The target is an ATPase with chaperone activity from Betaproteobacteria, possibly a single domain of it.

Target sequence: MSDDCQIFVPPSFVALFVAPGRIKPTAAREHIAERYELCEDLAQMLLETARTQRWSLGITTADTLERIARGLPVSGLDLSEAETRWVMTRLAELLGPGD

Starting antibody Fv, with heavy (HC) and light (LC) chains each numbered sequentially: VH: EVQLVESGGGLVQPGGSLRLSCAASGFTLSKYPMNWVRQAPGKGLEWVGEIKYFIGPLTTHYAESVKGRFTISRDDSKNSLYLQMNSLKTEDTAVYYCARDPENLKYRSSYSEYMDPWGQGTTVTVSS VL: DIVMTQTPLSLSVTPGQPASISCKSSQSLVGWTGKKYLNWVLQKPGQSPQRLIYEVSNRDSGVPDRFSGSGSGTDFTLKISRVEAEDVGVYYCMQDLYLTTFGQGTKLEIK

A model of the two together, with the target as the first chain:
């Protein structure tokens, strides 16, 4: 069971499943890994969208992130607020220093 | 100057269909989220739906009251937005406006882009 | 959906007197960058709606400085320091953070 989990999940993502005042995650390791893969894959997919919008509209990285952040909660992707913030933070990392 | 002009309103019977158009000038419509908003006689403003680019192809969202019956689309070559209304009900009677979302444009076009243009509206009456 | 609640729904004001309209959102209107997605729209009699205030407090082009907006995360206020006859109409708060929603409207009349 546990030795089939080959995915390293960053501590920042694991923390999304740790209740205030606790140290143990509230969800199974396999579930957390599945959510992490979804969120990381989404951030990678959004990277191309972000670059295209920034270039085509001539807007800043911050404005681009704002447009994407407004779309995620209504996209039907079933993300929690915490997962959405994580995806946005990850996307900002992938885009690099602000332009 | 930035303008939106709605057209295609008229009288239609319950169960009928109607297609509204919104012609944009002074800006490239496909670069902005676009909205349809309606106002029933003597009532307030009610959002109908939106079309925007998000992930891959265009994404649309609708108010529950029109979901499944109304479809928003656009034609980039004509710089125009459309609202296809099917299975019309008497409660769909309203003035319909198109409106641009001015999202994230204050840096690029300064003060002309701070105006959130609304069209003059087109009237739809659903009555037997 | 974000619910927008306006008070009062009707307001009758003597010319030259101040007016104040409250708007409350069911959740925060603060975006990822700290931008606040609260707007005020005025619909004068017989006209289409026109934006008055954007991002809580910024007046749109041509809006007199007697109009001011203020507020935070969920509580917002539109103030008119001295009401004039041309100010009559219906005032709506609206949010466009996510799917656009409007308040019920506040009808401003002159006594």
């Amino acid at each position: 069971m546990s030795d089939d989990c080959q995915i390293f999940v960053p501590p920042s993502f694991v923390a999304l499943f740790v209740a205030p005042g606790r140290i143990k995650p509230t969800a199974a390791r396999e579930h957390i890994a599945e959510r992490y893969e979804l969120c990381e894959d989404l951030a990678q997919m959004l990277l191309e969208t972000a670059r295209t919008q920034r270039w085509s509209l001539g807007i800043t990285t911050a404005d681009t992130l704002e447009r994407i952040a407004r779309g995620l909660p209504v996209s039907g992707l079933d993300l929690s607020e915490a997962e959405t913030r994580w995806v946005m933070t990850r996307l900002a990392e992938l885009l690099g220093p602000g332009d | 100057e930035v303008q939106l002009v709605e057209s295609g309103g008229g009288l239609v019977q319950p169960g009928g269909s109607l297609r509204l158009s919104c012609a944009a000038s002074g800006f490239t419509l496909s670069k902005y989220p676009m909205n349809w908003v309606r106002q029933a006689p003597g009532k307030g403003l009610e959002w109908v739906g939106e079309i925007k680019y998000f992930i891959g192809p265009l994404t649309t969202h609708y108010a529950e009251s029109v979901k499944g019956r109304f479809t928003i689309s656009r034609d980039d070559s004509k710089n125009s937005l459309y609202l296809q209304m099917n299975s019309l009900k008497t409660e769909d009677t309203a003035v319909y406006y198109c409106a641009r979302d001015p999202e994230n444009l204050k840096y690029r076009s300064s003060y002309s882009e701070y105006m959130d243009p609304w069209g003059q509206g087109t009237t739809v009456t659903v009555s037997s | 959906d974000i619910v927008m609640t306006q008070t009062p729904l009707s307001l009758s004001v003597t010319p030259g007197q101040p007016a104040s309209i409250s708007c409350k959102s069911s959740q925060s209107l603060v975006g990822w960058t700290g931008k606040k997605y609260l707007n005020w729209v005025l619909q004068k009699p017989g006209q289409s709606p026109q934006r008055l205030i954007y991002e809580v407090s910024n007046r749109d082009s041509g809006v007199p400085d007697r109009f001011s907006g203020s507020g935070s995360g969920t509580d917002f206020t539109l103030k008119i320091s001295r009401v004039e006859a041309e100010d009559v109409g219906v005032y709506y708060c609206m949010q466009d953070l996510y799917l656009t929603t409007f308040g019920q409207g506040t009808k401003l009349e002159i006594k």

All structures and binding effects described here were predicted computationally, not measured at the bench.

## Mutant 1

In the starting design, HC I55 lay against target L46, HC N104 against target D63, and the LC L97 backbone hydrogen-bonded to target R70. HC I55E + HC N104L + LC L97Y was predicted to make the binder far less potent. No reliable pose emerged, although placing a carboxylate beside a leucine was one plausible cost. The start remained the working design.

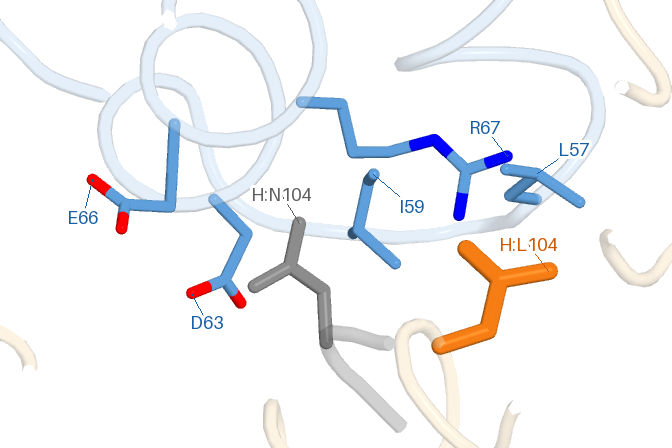
HC N104L overlaid on the earlier pose near target D63, E66 and R67, with the old side chain gray, the new one orange and target residues blue. Each close-up shows one of several predicted models, with close polar atoms joined by dashes; the text goes by what most predictions agree on, which may be fewer bonds.

## Mutant 2

HC K31I + HC N104E + LC L97N revisited two of those positions and replaced a lysine resting on target L57. Predicted binding went sharply downward. The complex could not be modelled confidently, but glutamate at HC 104 may have repelled target D63.

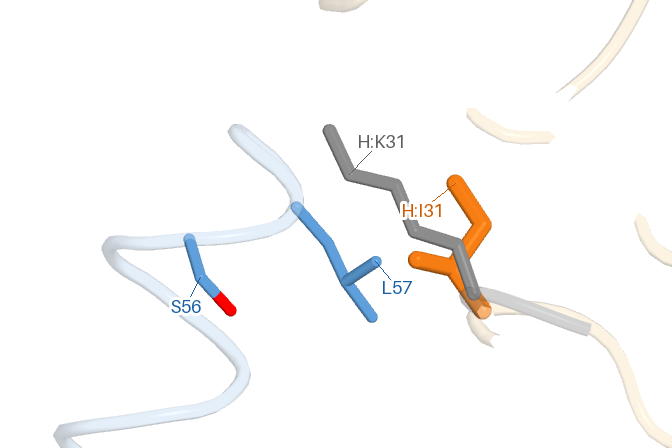
HC K31I beside target S56 and L57.

## Mutant 3

HC R108H + LC W32F changed an arginine lying on target G58 and I59, and a tryptophan covering target A69, M88 and T89. The prediction was essentially indistinguishable from the working design, which was retained. Histidine made no stable contact, while phenylalanine kept the tryptophan's partners and its backbone hydrogen bond to target E66, adding target L65. A smaller aromatic ring apparently fitted this largely nonpolar patch.

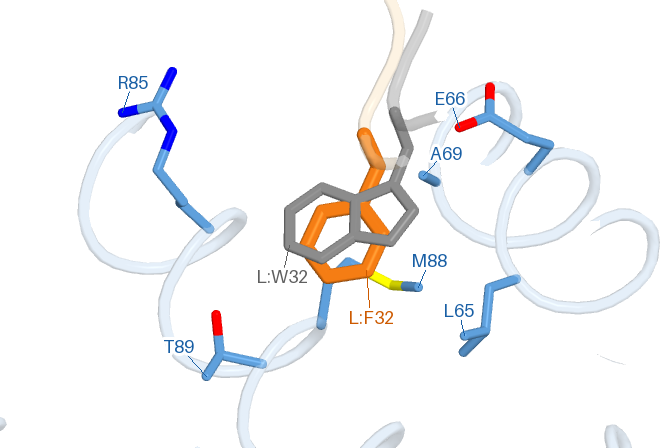
LC W32F among target L65, E66, A69, M88 and T89.

## Mutant 4

HC N104M + LC L97K again altered the residues touching target D63 and R70, and computed affinity fell steeply, leaving no trustworthy pose. Lysine near that arginine may have been unfavorable. Still, three chemically different pairs had now fared badly here, suggesting that at least one original residue supported its loop's shape or fit.

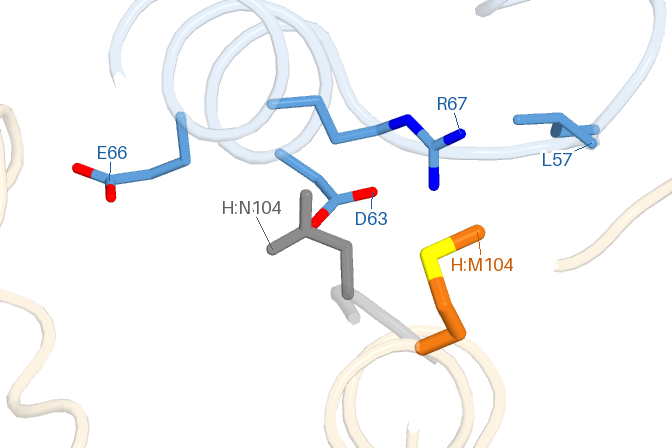
HC N104M near target L57, D63, E66 and R67.

## Mutant 5

HC R108 lay on target G58 and I59, LC L29 had no stable target contact, and the LC D96 backbone bonded to target R70. HC R108L + LC L29I + LC D96N improved predicted binding and became the working design. The new leucine only grazed target I59, the isoleucine stayed off the interface, and the asparagine preserved the backbone bond. These contacts did not explain the gain, and no single substitution could be credited.

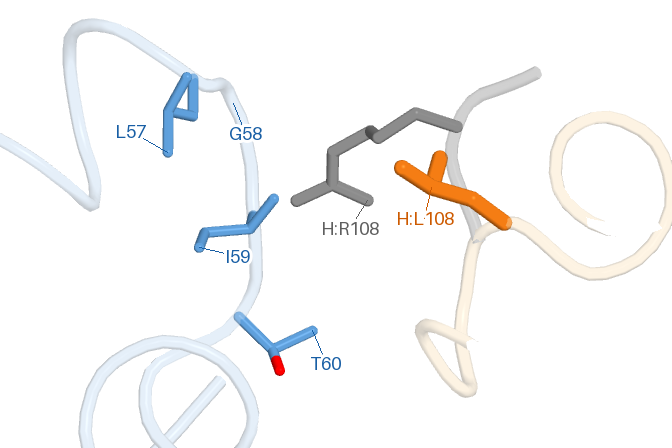
HC R108L alongside target L57, G58, I59 and T60.

## Mutant 6

HC T28I + HC L105Y + HC D116A replaced only one contacting residue, the leucine against target I59 and D63. The combination hurt modelled binding. Tyrosine kept both partners, reached target R67 and hydrogen-bonded to target R70. Its bulk may have disturbed the salt bridges there, or the other substitutions may have unsettled the loops; the added contacts alone gave no hint of a loss.

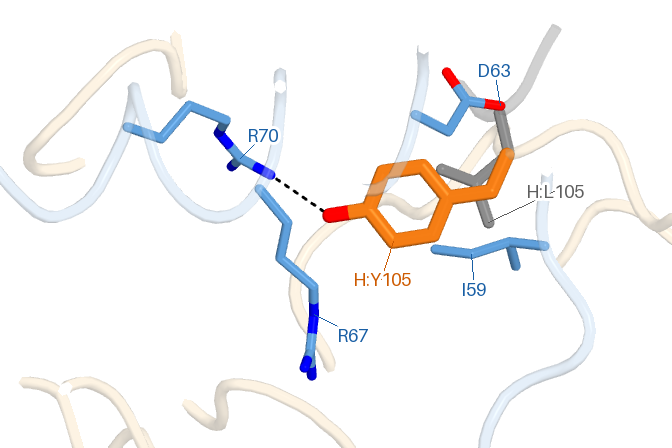
HC L105Y with target I59, D63, R67 and R70.

## Mutant 7

HC K106 brushed target D63, LC W32 covered target A69, R85, M88 and T89, and LC N96 bonded through its backbone to target R70. HC K106N + LC W32N + LC N96E was expected to leave the binder much less potent. No dependable pose was found. Unlike the earlier phenylalanine, a small polar asparagine at LC 32 probably could not cover the nonpolar patch.

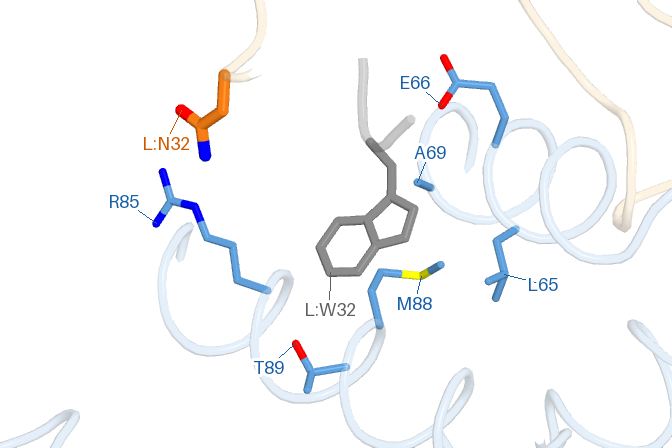
LC W32N overlaid on the earlier pose near target A69, R85, M88 and T89.

## Mutant 8

HC F54A + HC I55M + HC Y107F changed a ring nestled among target I68, G71, L72 and S75, the isoleucine on target L46, and a tyrosine skimming target T60 and D63. Computed binding dropped a long way. Alanine held no contact, methionine lay on target Q53, and the new phenylalanine met target G58 and I59, while HC Y53 picked up target R67. Losing the HC F54 ring likely removed a hydrophobic anchor and let the loop shift.

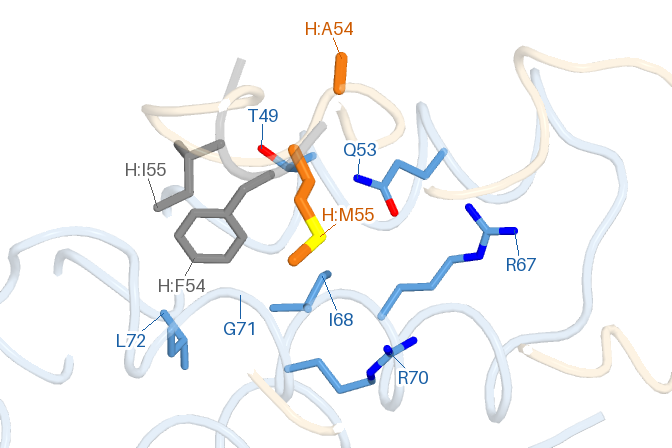
HC F54A + HC I55M near target Q53, I68, G71 and L72.

## Mutant 9

LC Y37 hydrogen-bonded to target E66 and leaned on both it and target R70, while LC Y98 lay against target R70 and P73. LC Y37Q + LC Y98I came out as probably far looser than the working design in the prediction. Without a credible pose, I could only infer that one or both rings were needed to cradle the arginine.

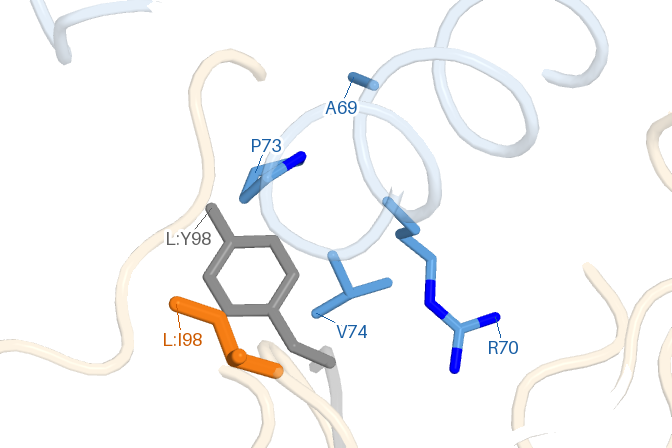
LC Y98I overlaid on the earlier pose beside target R70, P73 and V74.

## Mutant 10

HC Y32 had no persistent contact, HC K52 grazed target R70, G71 and V74, and HC D101 formed a salt bridge with target R70. With HC Y32F + HC K52R + HC D101L, predicted affinity fell. Neither the new phenylalanine nor the leucine engaged the target, and the arginine sat close to target R70, plausibly trading attraction for repulsion. HC F54 also slipped from target I68 and L72 to V74, and HC K31 lost a backbone bond to target R67.

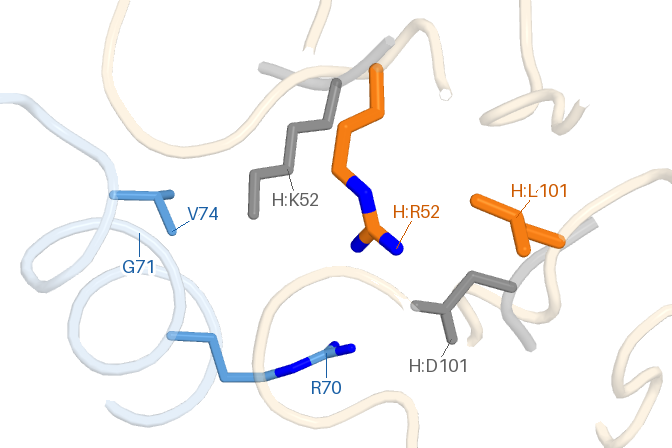
HC K52R + HC D101L around target R70, G71 and V74.

## Mutant 11

HC K31 rested on target L57 and bonded through its backbone to target R67; HC K52 was marginal, and LC K36 made no stable contact. HC K31D + HC K52R + LC K36T greatly weakened modelled binding. Aspartate and threonine found no partner, arginine only brushed target R70 and G71, and HC E103 lost its salt bridge to target R67. Aspartate probably lacked the aliphatic reach that let lysine lie on the leucine.

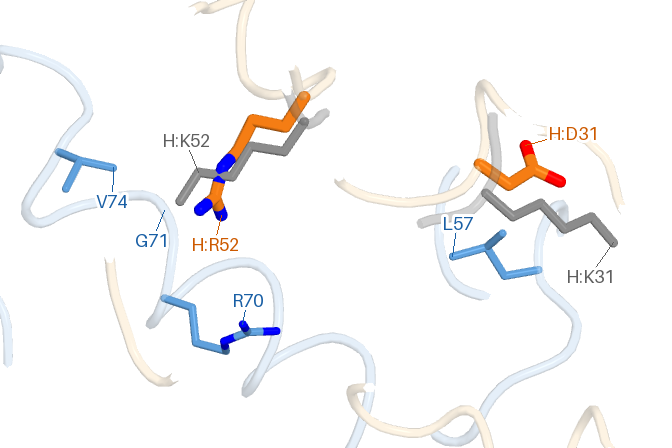
HC K31D + HC K52R with target L57, R70, G71 and V74.

## Mutant 12

HC D101P + HC L108R + LC N96D removed the aspartate paired with target R70 and restored two starting residues, at positions touching target I59 and R70. Together they hurt predicted binding. Proline made no contact, though LC D96 gained a salt bridge to target R70. HC R108 lay along target G58 to T60 and paired with target D99, but approached the positive target R54. The new bridges seemingly could not offset the lost one, that repulsion, or proline's constraint on the loop.

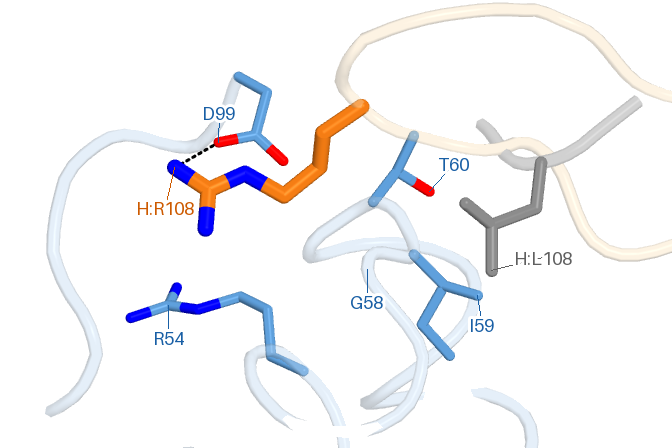
HC L108R near target R54, G58, I59, T60 and D99, with the old binder overlaid on the new pose.

## Mutant 13

HC D101L + HC L105V + LC Y37Q replaced two partners of target R70 and shortened the leucine on target I59 and D63. The binder was predicted to become far less potent, and no convincing pose remained. Stripping both a countercharge and an aromatic neighbor from that arginine was a likely cause, consistent with earlier losses involving those positions.

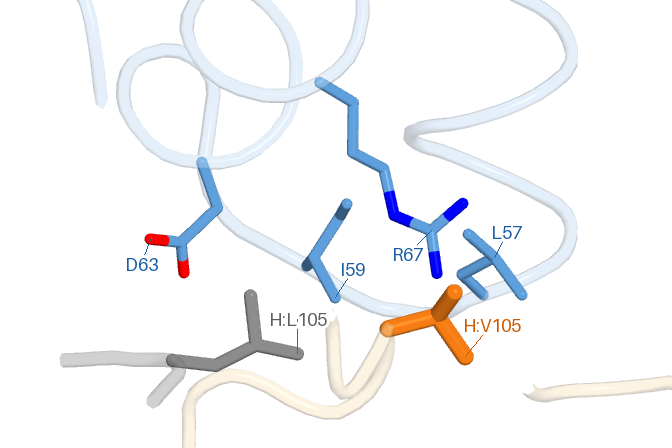
HC L105V overlaid on the earlier pose near target L57, I59, D63 and R67.

## Mutant 14

LC W32P + LC L97P changed residues whose backbones hydrogen-bonded to target E66 and R70, respectively. Expected binding turned steeply downward, with no reliable placement on the target. Proline restricts backbone geometry and may have distorted either loop, besides removing the ring over target M88 and T89.

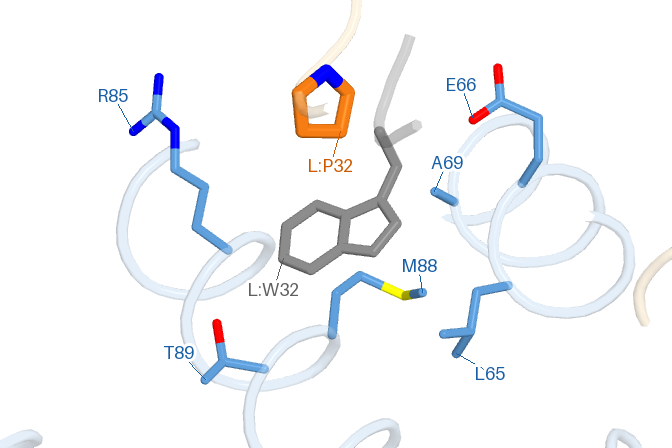
LC W32P overlaid on the earlier pose near target E66, A69, M88 and T89.

## Mutant 15

HC I55M + HC S112E altered the isoleucine on target L46 and a serine with no lasting target contact. The mutant was predicted to bind more tightly and became the working design. Methionine reached target L42 as well as L46, while glutamate stayed off the interface. The longer, flexible side chain may have fitted these leucines better with HC F54 in place, unlike in mutant 8, although an indirect contribution from the glutamate remained possible.

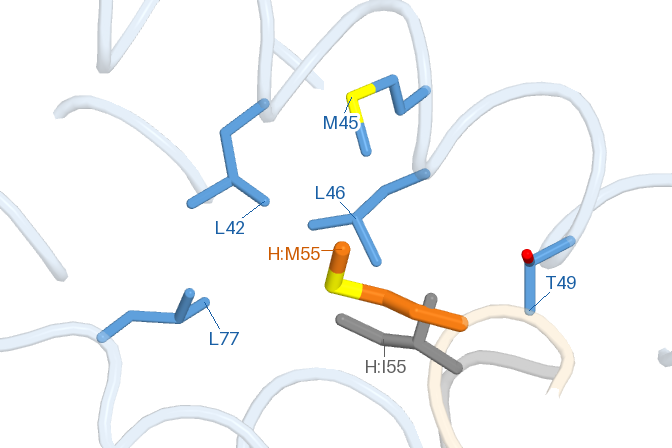
HC I55M among target L42, M45, L46, T49 and L77.

## Mutant 16

HC K31 now hydrogen-bonded to the target S56 backbone besides touching target L57 and R67, and HC Y107 lay on target I59. With HC K31D + HC Y107M, computed affinity fell. Aspartate again made no contact, and methionine scarcely reached target I59. HC Y32 lost target L57, and HC L105 lost target I59 and D63, suggesting that this whole edge had loosened.

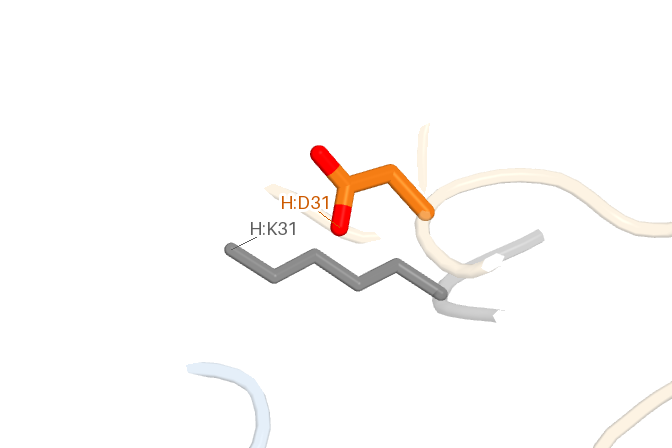
HC K31D, with the old binder overlaid on the new pose and no target residue near enough to draw.

## The resulting design

The best design was mutant 15, carrying HC I55M + HC R108L + HC S112E + LC L29I + LC D96N. It was predicted to bind far better than the start, with moderate confidence in the interface.

Final sequence: VH: EVQLVESGGGLVQPGGSLRLSCAASGFTLSKYPMNWVRQAPGKGLEWVGEIKYFMGPLTTHYAESVKGRFTISRDDSKNSLYLQMNSLKTEDTAVYYCARDPENLKYLSSYEEYMDPWGQGTTVTVSS VL: DIVMTQTPLSLSVTPGQPASISCKSSQSIVGWTGKKYLNWVLQKPGQSPQRLIYEVSNRDSGVPDRFSGSGSGTDFTLKISRVEAEDVGVYYCMQNLYLTTFGQGTKLEIK

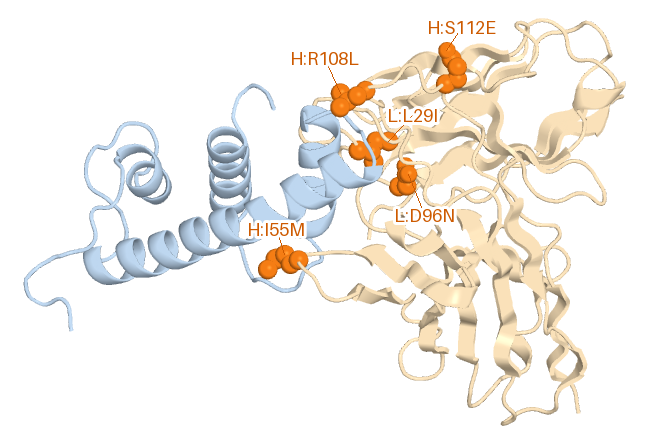
The final complex, with the target pale blue, the binder pale orange and side chains that differ from the start as orange spheres.

The predictions favored surrounding the target's charged helix face with acids at HC 101 and 103, for target R70 and R67, and tyrosines at LC 37 and 98. Polar groups on LC T33 and Y37 held target E66, while the LC 96 and 97 backbones held target R70.

On the nonpolar patches, they favored phenylalanine at HC 54, methionine beside it at HC 55, and an aromatic ring at LC 32. Along target S56 to T60, the preferred design used a long lysine at HC 31, tyrosine at HC 107, and leucines at HC 105 and 108.

They disfavored combinations that put aspartate at HC 31 or arginine at HC 52, removed the HC 101 acid or the interface rings, introduced proline into contacting loops, or replaced HC N104 and LC L97 together. Because substitutions always came in groups, each single-position preference remained an inference.